The target was an HNH domain-containing protein from a marine sediment metagenome.

Target sequence: MKIRIDPLDKLFSEFIRRRAMVRVGGCERCLTPKVSYKQLQCSHFHGRSRKSVRWDEDNAVGLCYGCHQYLSSHPQEHLEWFKKHIGVSEFENLEGRMRQRGHPDKQLLTLYYKAQLEEIER

Starting minibinder: MKIEEIEEFFSEVTKKKNSKKQLKSLAALALLILEYFPDKDDEKQKEIRRIVVKYFLENTREYLKNPGNEAKPKKLKDMFEKLFEIIQKIQ

A model of the two together, with the target as the first chain:
């Protein structure tokens, strides 16, 4: 499947990685500290081909390269870690949104993540 | 930017009849307010920024997480009016 790049991807990725810095100061899985969000990667649980949740803030976490590669290679462990990390209730809500047909409102999401980044950067 | 320009923008947003369009304008208003009050070390500006995050970003987050429960225009107007009452008291 071919995934097209979208300008919202950059904004979303930056938010997720900066959010990880606020949450734990580094990788959300191994907790290794980082000095900058630029040392993290935006890791989607449901791949970007799942349009309804491609830019869903609960569908992604900030991980170091090692954890990102490891979880990508271990789907069952990824599922169990991710569900525990965001919590069962939020995971079930995410699954419900993942199954919905519809198109994300990219204009609203752009404004939402710009506002989130302004708050984080202050 | 002057507070009157923010108030004028709020007045225009509250006339919109489409809840999704109002949410877009609400998010834009939040960005405008955050730019107007940028000093993280000023206690009054910190409180304004906290209120902006609470009302505008959380309402948008709830819509995004529950797309079937769109905010009603009256509810959005009430949230805007409460925020402006707080902002005006700081002037």
């Amino acid at each position: 499947m071919k995934i097209r790049i979208d300008p919202l991807d950059k904004l979303f990725s930056e938010f997720i990685r900066r959010r990880a810095m606020v949450r734990v100061g580094g990788c959300e899985r191994c907790l290794t500290p980082k000095v900058s969000y630029k040392q993290l990667q935006c890791s989607h649980f449901h791949g970007r081909s799942r349009k309804s949740v491609r830019w869903d803030e609960d569908n992604a976490v900030g991980l170091c390269y090692g954890c990102h590669q490891y979880l990508s290679s271990h789907p069952q462990e990824h599922l169990e870690w991710f569900k525990k990390h965001i919590g069962v209730s939020e995971f079930e809500n995410l699954e419900g949104r993942m199954r919905q047909r519809g198109h994300p409102d990219k204009q609203l999401l752009t404004l939402y993540y710009k506002a989130q980044l302004e708050e984080i950067e202050r | 930017m002057k507070i009157e320009e923010i108030e004028e923008f709020f007045s225009e947003v509250t006339k919109k009849k489409n809840s999704k369009k109002q949410l877009k304008s609400l998010a834009a208003l939040a960005l405008l307010i955050l730019e107007y009050f940028p000093d993280k070390d000023d206690e009054k500006q910190k409180e304004i920024r906290r209120i902006v995050v609470k009302y505008f970003l959380e309402n948008t987050r709830e819509y995004l997480k529950n797309p079937g429960n769109e905010a009603k225009p009256k509810k959005l107007k009430d949230m805007f009016e409460k925020l402006f009452e707080i902002i005006q008291k700081i002037q």

All structures and binding effects here were model predictions, and experiments might show something different.

Mutant L31I+R49L+L57V+L64G, assessed against the target, showed a large loss in predicted affinity. In the starting design, which served as the baseline, binder L57 and L64 on helix 3 lay against target Y112 and, respectively, A115 and L109. Shrinking both probably stripped away hydrophobic surface, but the mutant could not be placed reliably, and the four effects could not be separated.

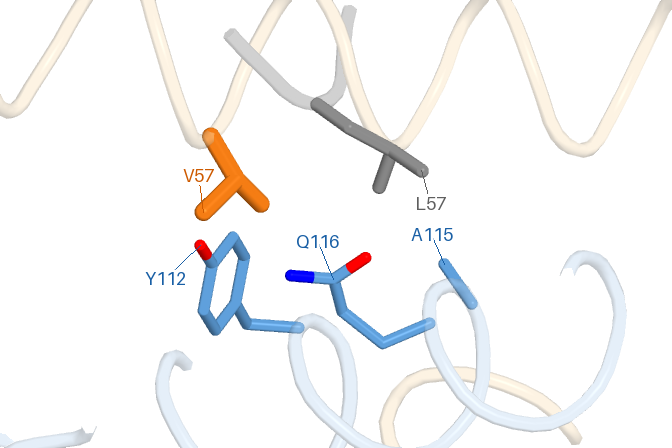
L57V laid onto the baseline pose near target Y112, A115 and Q116, with the old side chain gray, the new one orange and target residues blue. In every panel, a dashed line is a polar contact in that particular model; the text follows the consensus of the predictions, so the two can differ.

For K24L+V53K+T60F+R61F, the computation gave much weaker binding, with no trustworthy pose. Binder K24, on helix 2, had formed a salt bridge with target D105 and a hydrogen bond to Q107, while binder R61 had paired with target E57 and hydrogen-bonded to Y112. Neither leucine nor phenylalanine could supply those polar interactions.

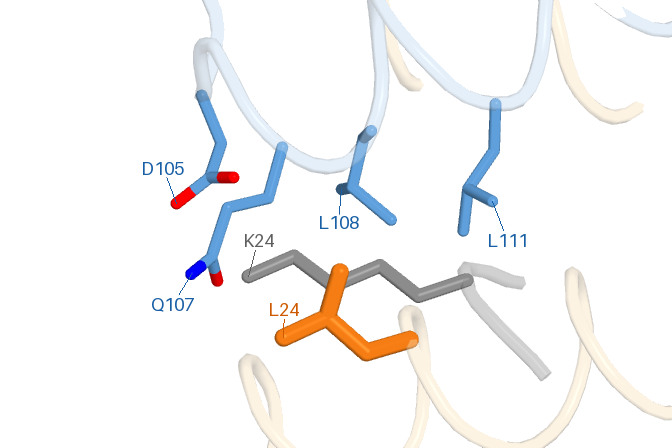
K24L beside target D105, Q107, L108 and L111.

The K24A+R49Q+R61K+L64Y form was predicted to perform far worse than the baseline, and its position on the target was uncertain. Lysine kept the charge at binder position 61 but lacked arginine's broad hydrogen-bonding group. Alanine gave up the charge facing target D105, and tyrosine may have been too bulky beside target L109 and Y112.

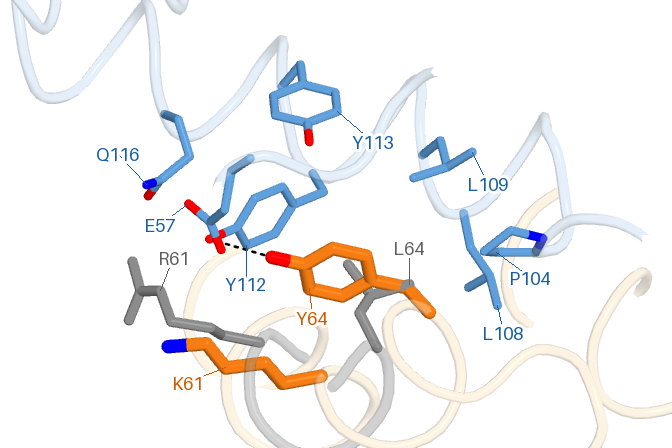
L64Y and R61K among target residues including E57, L109 and Y112.

With R49H+Y63N, the modelled binder held the target less well. Binder R49 had sat near the like charge of target R122, and histidine packed against that residue instead, seemingly a relief. But the binder's Y63 ring had rested on target L108, which the small, polar asparagine no longer did. That lost contact was the likelier cost.

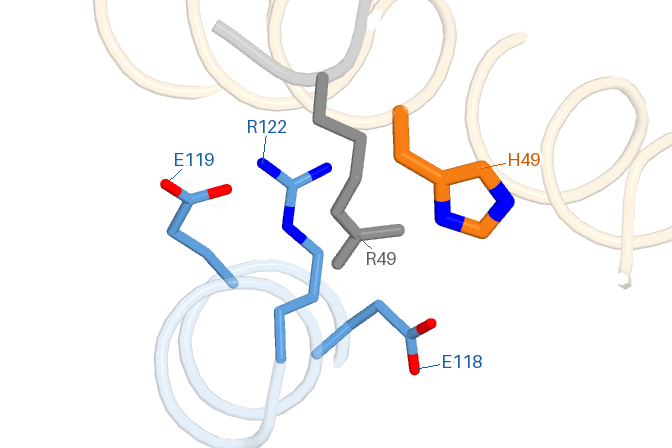
R49H near target E118, E119 and R122.

The K24T+L57W+R61N+Y63F substitutions sharply reduced predicted affinity and left no well-defined complex. Threonine and asparagine removed the binder's charges opposite target D105 and E57, while tryptophan may have crowded target Y112 and A115.

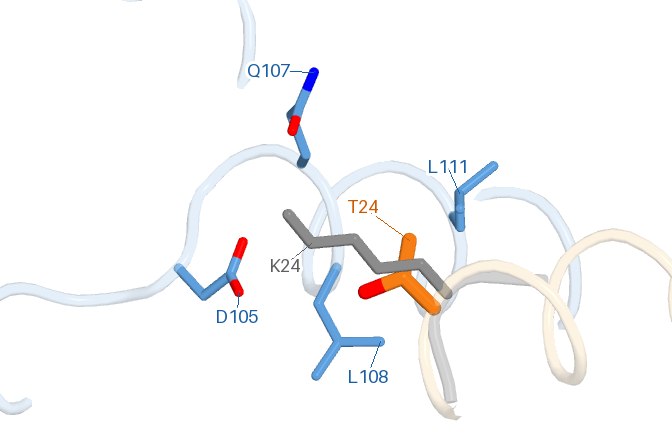
K24T laid onto the baseline pose beside target D105, Q107, L108 and L111.

Mutant K20I+L34F+P38F+R61Y showed a steep drop in computed affinity, again without a dependable pose. Binder K20 had lain against target D105, a poor partner for isoleucine, and tyrosine could not reproduce binder R61's salt bridge. The new phenylalanines replaced residues that had made little or no steady contact.

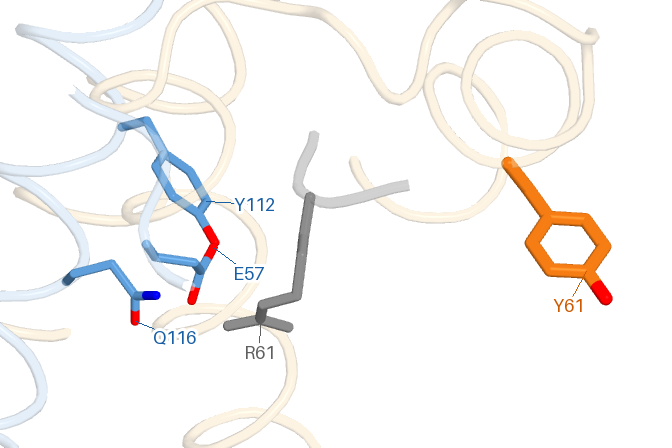
R61Y laid onto the baseline pose near target E57, Y112 and Q116.

For V53E+L64V, binding was computed to be weaker, although the contacts looked reasonable. Binder position 53 traded packing on target E119 for a salt bridge with R122, and V64 touched target L108 as well as L109 and Y112. Perhaps the new acid sat too near the target's glutamates, or valine filled the space less well than leucine.

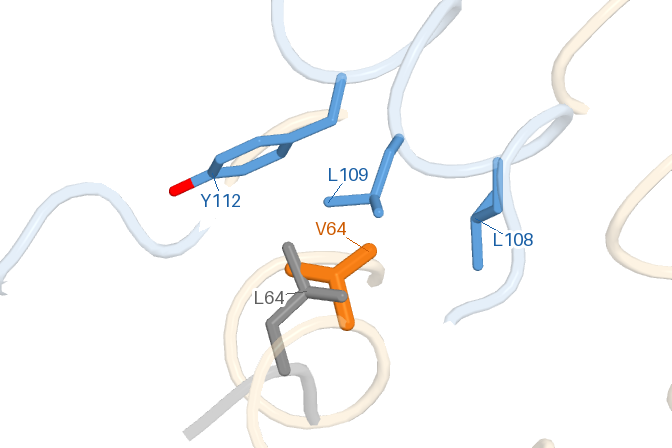
L64V against target L108, L109 and Y112.

The F84L+Q88S form was predicted to outperform the baseline and took its place. Both positions lay on binder helix 4, with no steady target contact before or after. Elsewhere, binder F56 gained contact with target L108. I would infer an indirect effect through the packing of the binder's helices, though neither mutation was tested alone.

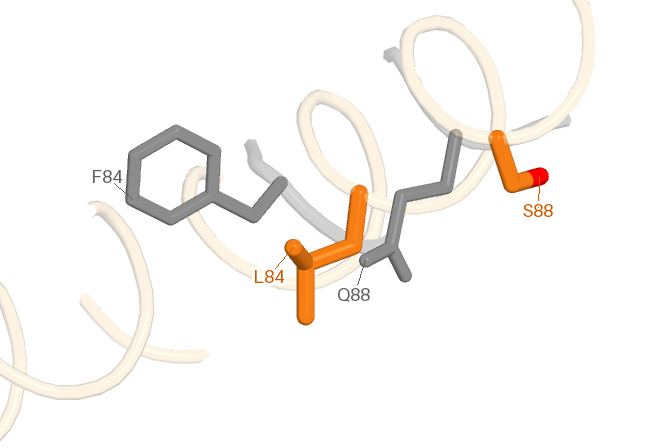
F84L and Q88S, with no target residue close enough to be drawn.

With K24I+L34I+D39E+P67K, the predicted grip on the target was much poorer. Binder I24 still touched target L108 but lost the salt bridge to D105. Binder P67, in a loop, had packed against target R97 and Q100, whereas lysine only grazed Q100. The binder's unmutated K20 and L23 also let go of target D105 and L108, suggesting that this end of helix 2 had loosened.

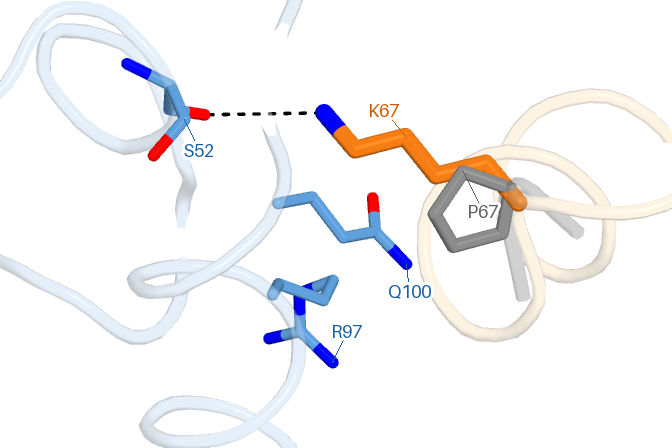
P67K near target S52, R97 and Q100.

The L57F+P67V substitutions greatly lowered predicted affinity. Binder F57 reached the same target residues as leucine had (Y112, A115, Q116 and E119), but V67 left R97 and Q100. The pose shifted, and binder L23 came off target L108. Either the larger ring or the loss of proline's backbone constraint could have moved the binder.

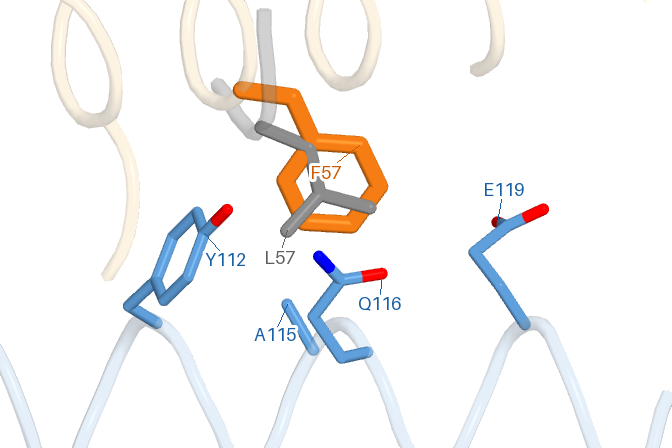
L57F against target Y112, A115, Q116 and E119.

Mutant K20M+R61V suffered a large loss in modelled affinity. In the baseline, binder K20 formed a salt bridge with target D105, which methionine merely brushed. Binder V61 still packed on target Y112 but lost the hydrogen bond and the pairing with E57, and binder K65 lost its bridge to target E90. New packing by binder K24 and L64 apparently could not compensate for these polar losses.

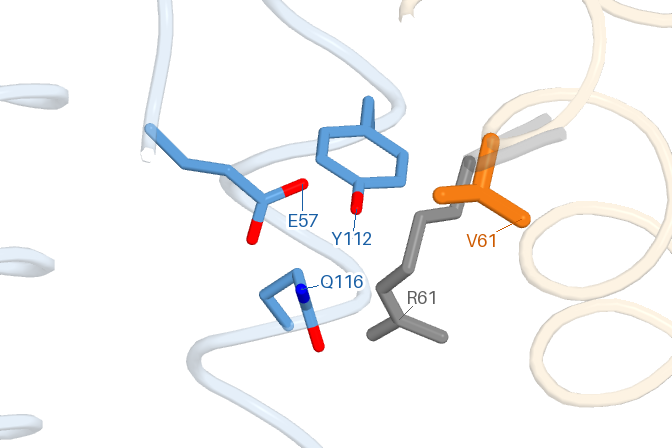
R61V near target E57, Y112 and Q116.

For L23N+R61E, the computation gave far weaker binding and no reliable placement. Asparagine put a polar group where binder L23 had met target L108, and glutamate reversed the charge facing target E57. Either mismatch could plausibly have upset the interface.

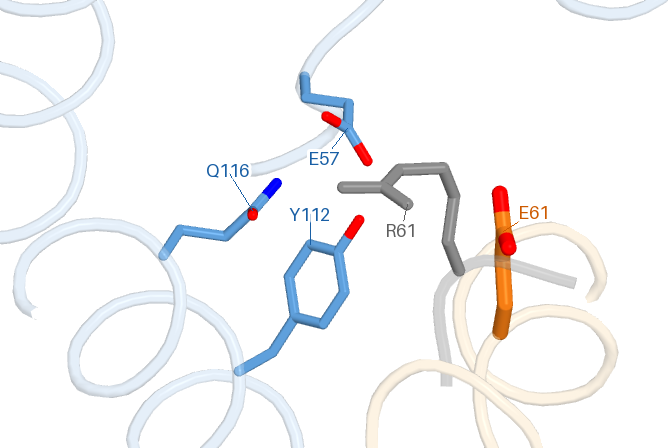
R61E near target E57, Y112 and Q116.

The K20N+R49H+R50Y+R61Y form was predicted to fare much worse than the baseline and bound in a different pose. The binder lost the salt bridges from K20, R49 and R61 to target D105, E118 and E57, respectively. Of the new side chains, only H49 touched the target, faintly, at L108. Those charge pairs may have helped set the original orientation.

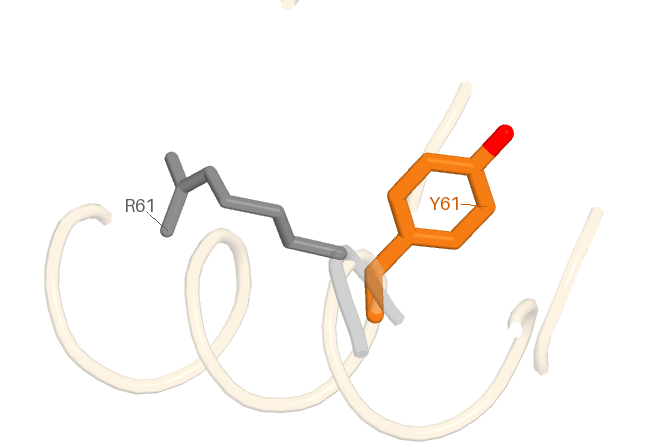
R61Y with the old binder laid onto the new pose, and no target residue close enough to be drawn.

With K20T+K65R, the modelled binder held on far less well and also adopted a different pose. Binder R65 kept lysine's salt bridges to target D58 and E90 and added one to D56, but it lost a backbone hydrogen bond to R97 and sat near that residue's positive charge. Binder T20 no longer engaged target D105. An extra salt bridge was thus no guarantee of a better design.

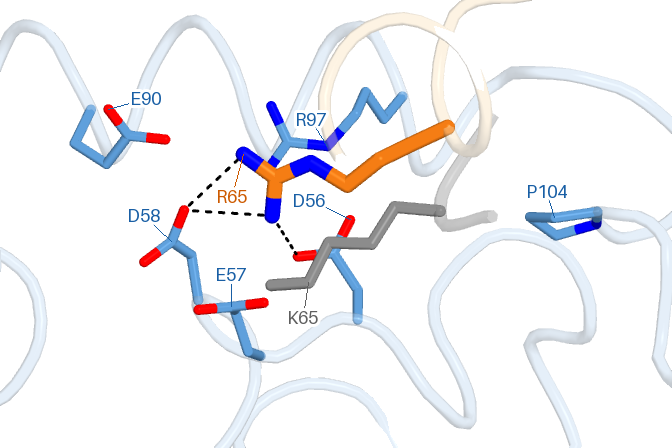
K65R with the old binder laid onto the new pose, near target residues including D56, D58, E90 and R97.

The L34I+P67K substitutions cut predicted affinity heavily, so this pair did harm even without K24I and D39E. Binder position 34 skimmed target E118 both before and after, whereas K67 gave up proline's packing on target R97 and Q100, and binder L23 again lost target L108. The proline replacement was the stronger suspect, perhaps because it altered the loop's shape.

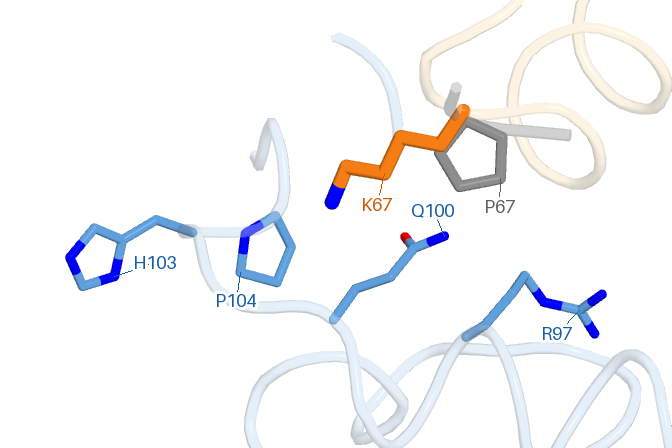
P67K near target R97, Q100, H103 and P104.

Mutant L23F+L31V+K40G+L57M showed a large fall in computed affinity. Binder M57 kept target Q116 and E119 but lost Y112 and A115, and binder F23 made only glancing contact with target L108. Binder V31 still met target L111, while G40 dropped a marginal contact with target E118. Hydrophobicity alone seemed insufficient, and leucine's shape probably mattered at 23 and 57.

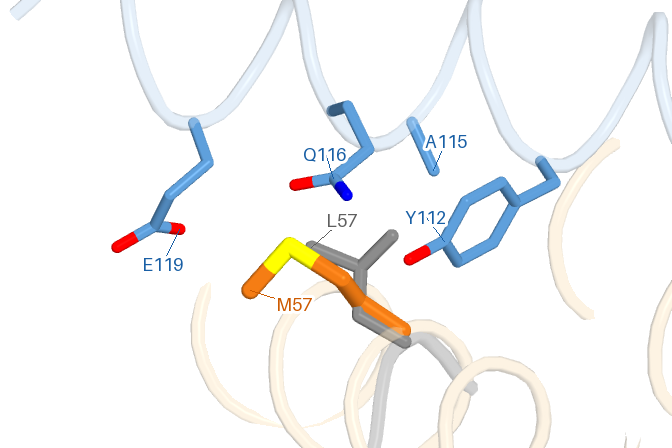
L57M near target Y112, A115, Q116 and E119.

For K24Y+L34I+Y63I+P67L, binding was computed to be much weaker. None of the new side chains made steady contact, and the pose shifted. Target L108 lost its partners at binder positions 23, 24 and 63, and target D105 lost both binder lysines. A new contact between binder N69 and target G102 was evidently a poor exchange.

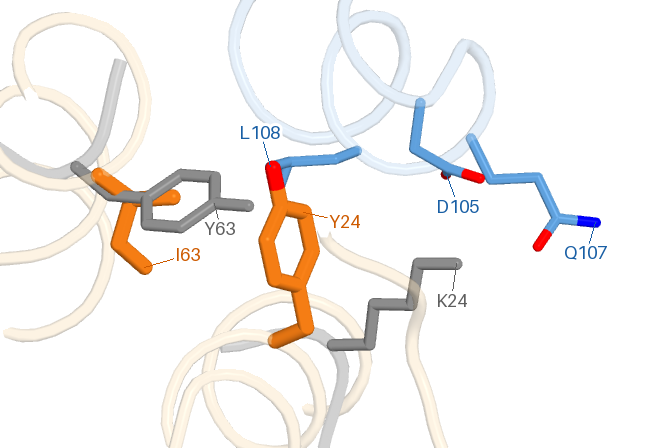
K24Y and Y63I near target D105, Q107 and L108.

The S19N+I51A+F56V+Q91V form was predicted to perform better than the baseline and was adopted. Of these binder positions, only 56, on helix 3, was in steady contact: phenylalanine had touched target L108, L111, Y112 and A115, whereas valine touched only A115. Meanwhile binder K24 gained packing on target D105, Q107 and L111, and binder P67 lost R97. The smaller side chains may have let helix 2 settle closer, but no single mutation could be credited.

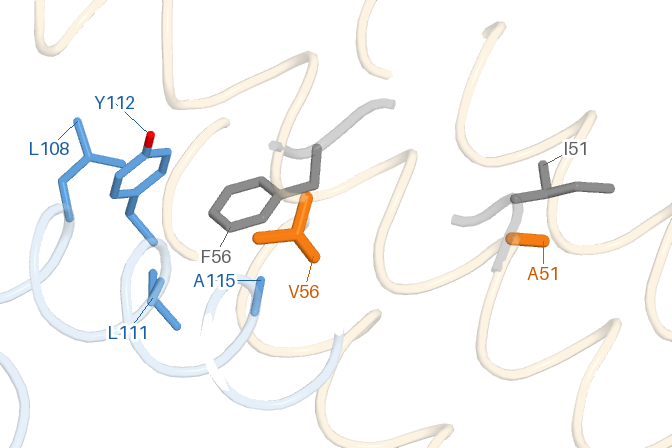
F56V and I51A with target L108, L111, Y112 and A115.

The best design overall was therefore S19N+I51A+F56V+F84L+Q88S+Q91V, which had a confidently modelled interface and was predicted to bind far better than the start.

Final sequence: MKIEEIEEFFSEVTKKKNNKKQLKSLAALALLILEYFPDKDDEKQKEIRRAVVKYVLENTREYLKNPGNEAKPKKLKDMFEKLLEIISKIV

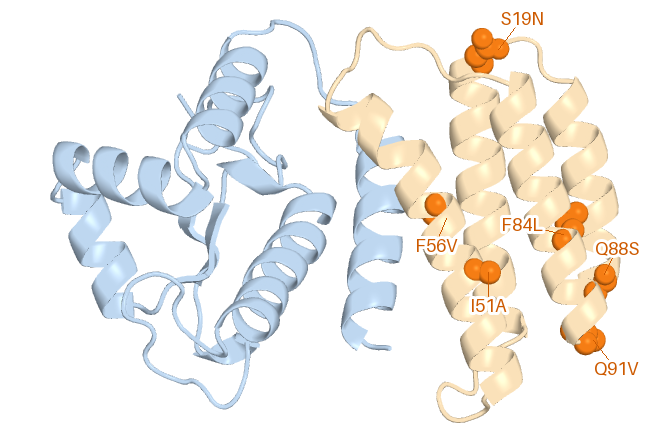
The whole final complex, with the target pale blue, the binder pale orange and side chains that differ from the start as orange spheres.

Taken together, the predictions favored a binder whose helices 2 and 3 covered the target's helical face at L108, L109, L111, Y112 and A115. That took leucines at binder positions 23, 31, 57 and 64, small side chains at A27, V56 and T60, and the Y63 ring on target L108. Around this patch they favored positive charges opposite the target's acids: binder K20 and K24 at D105, K65 at D58 and E90, R49 at E118, and K40 at E121. Binder R61 ended up without its bridge to target E57 but still packed on and hydrogen-bonded to Y112.

The changes to avoid appeared to be replacing K20, K24 or R61, reshaping the contacting leucines, and removing P67, although these were only ever tested alongside other mutations. The predicted gains came from keeping those residues and trimming F56, together with changes away from the contact surface.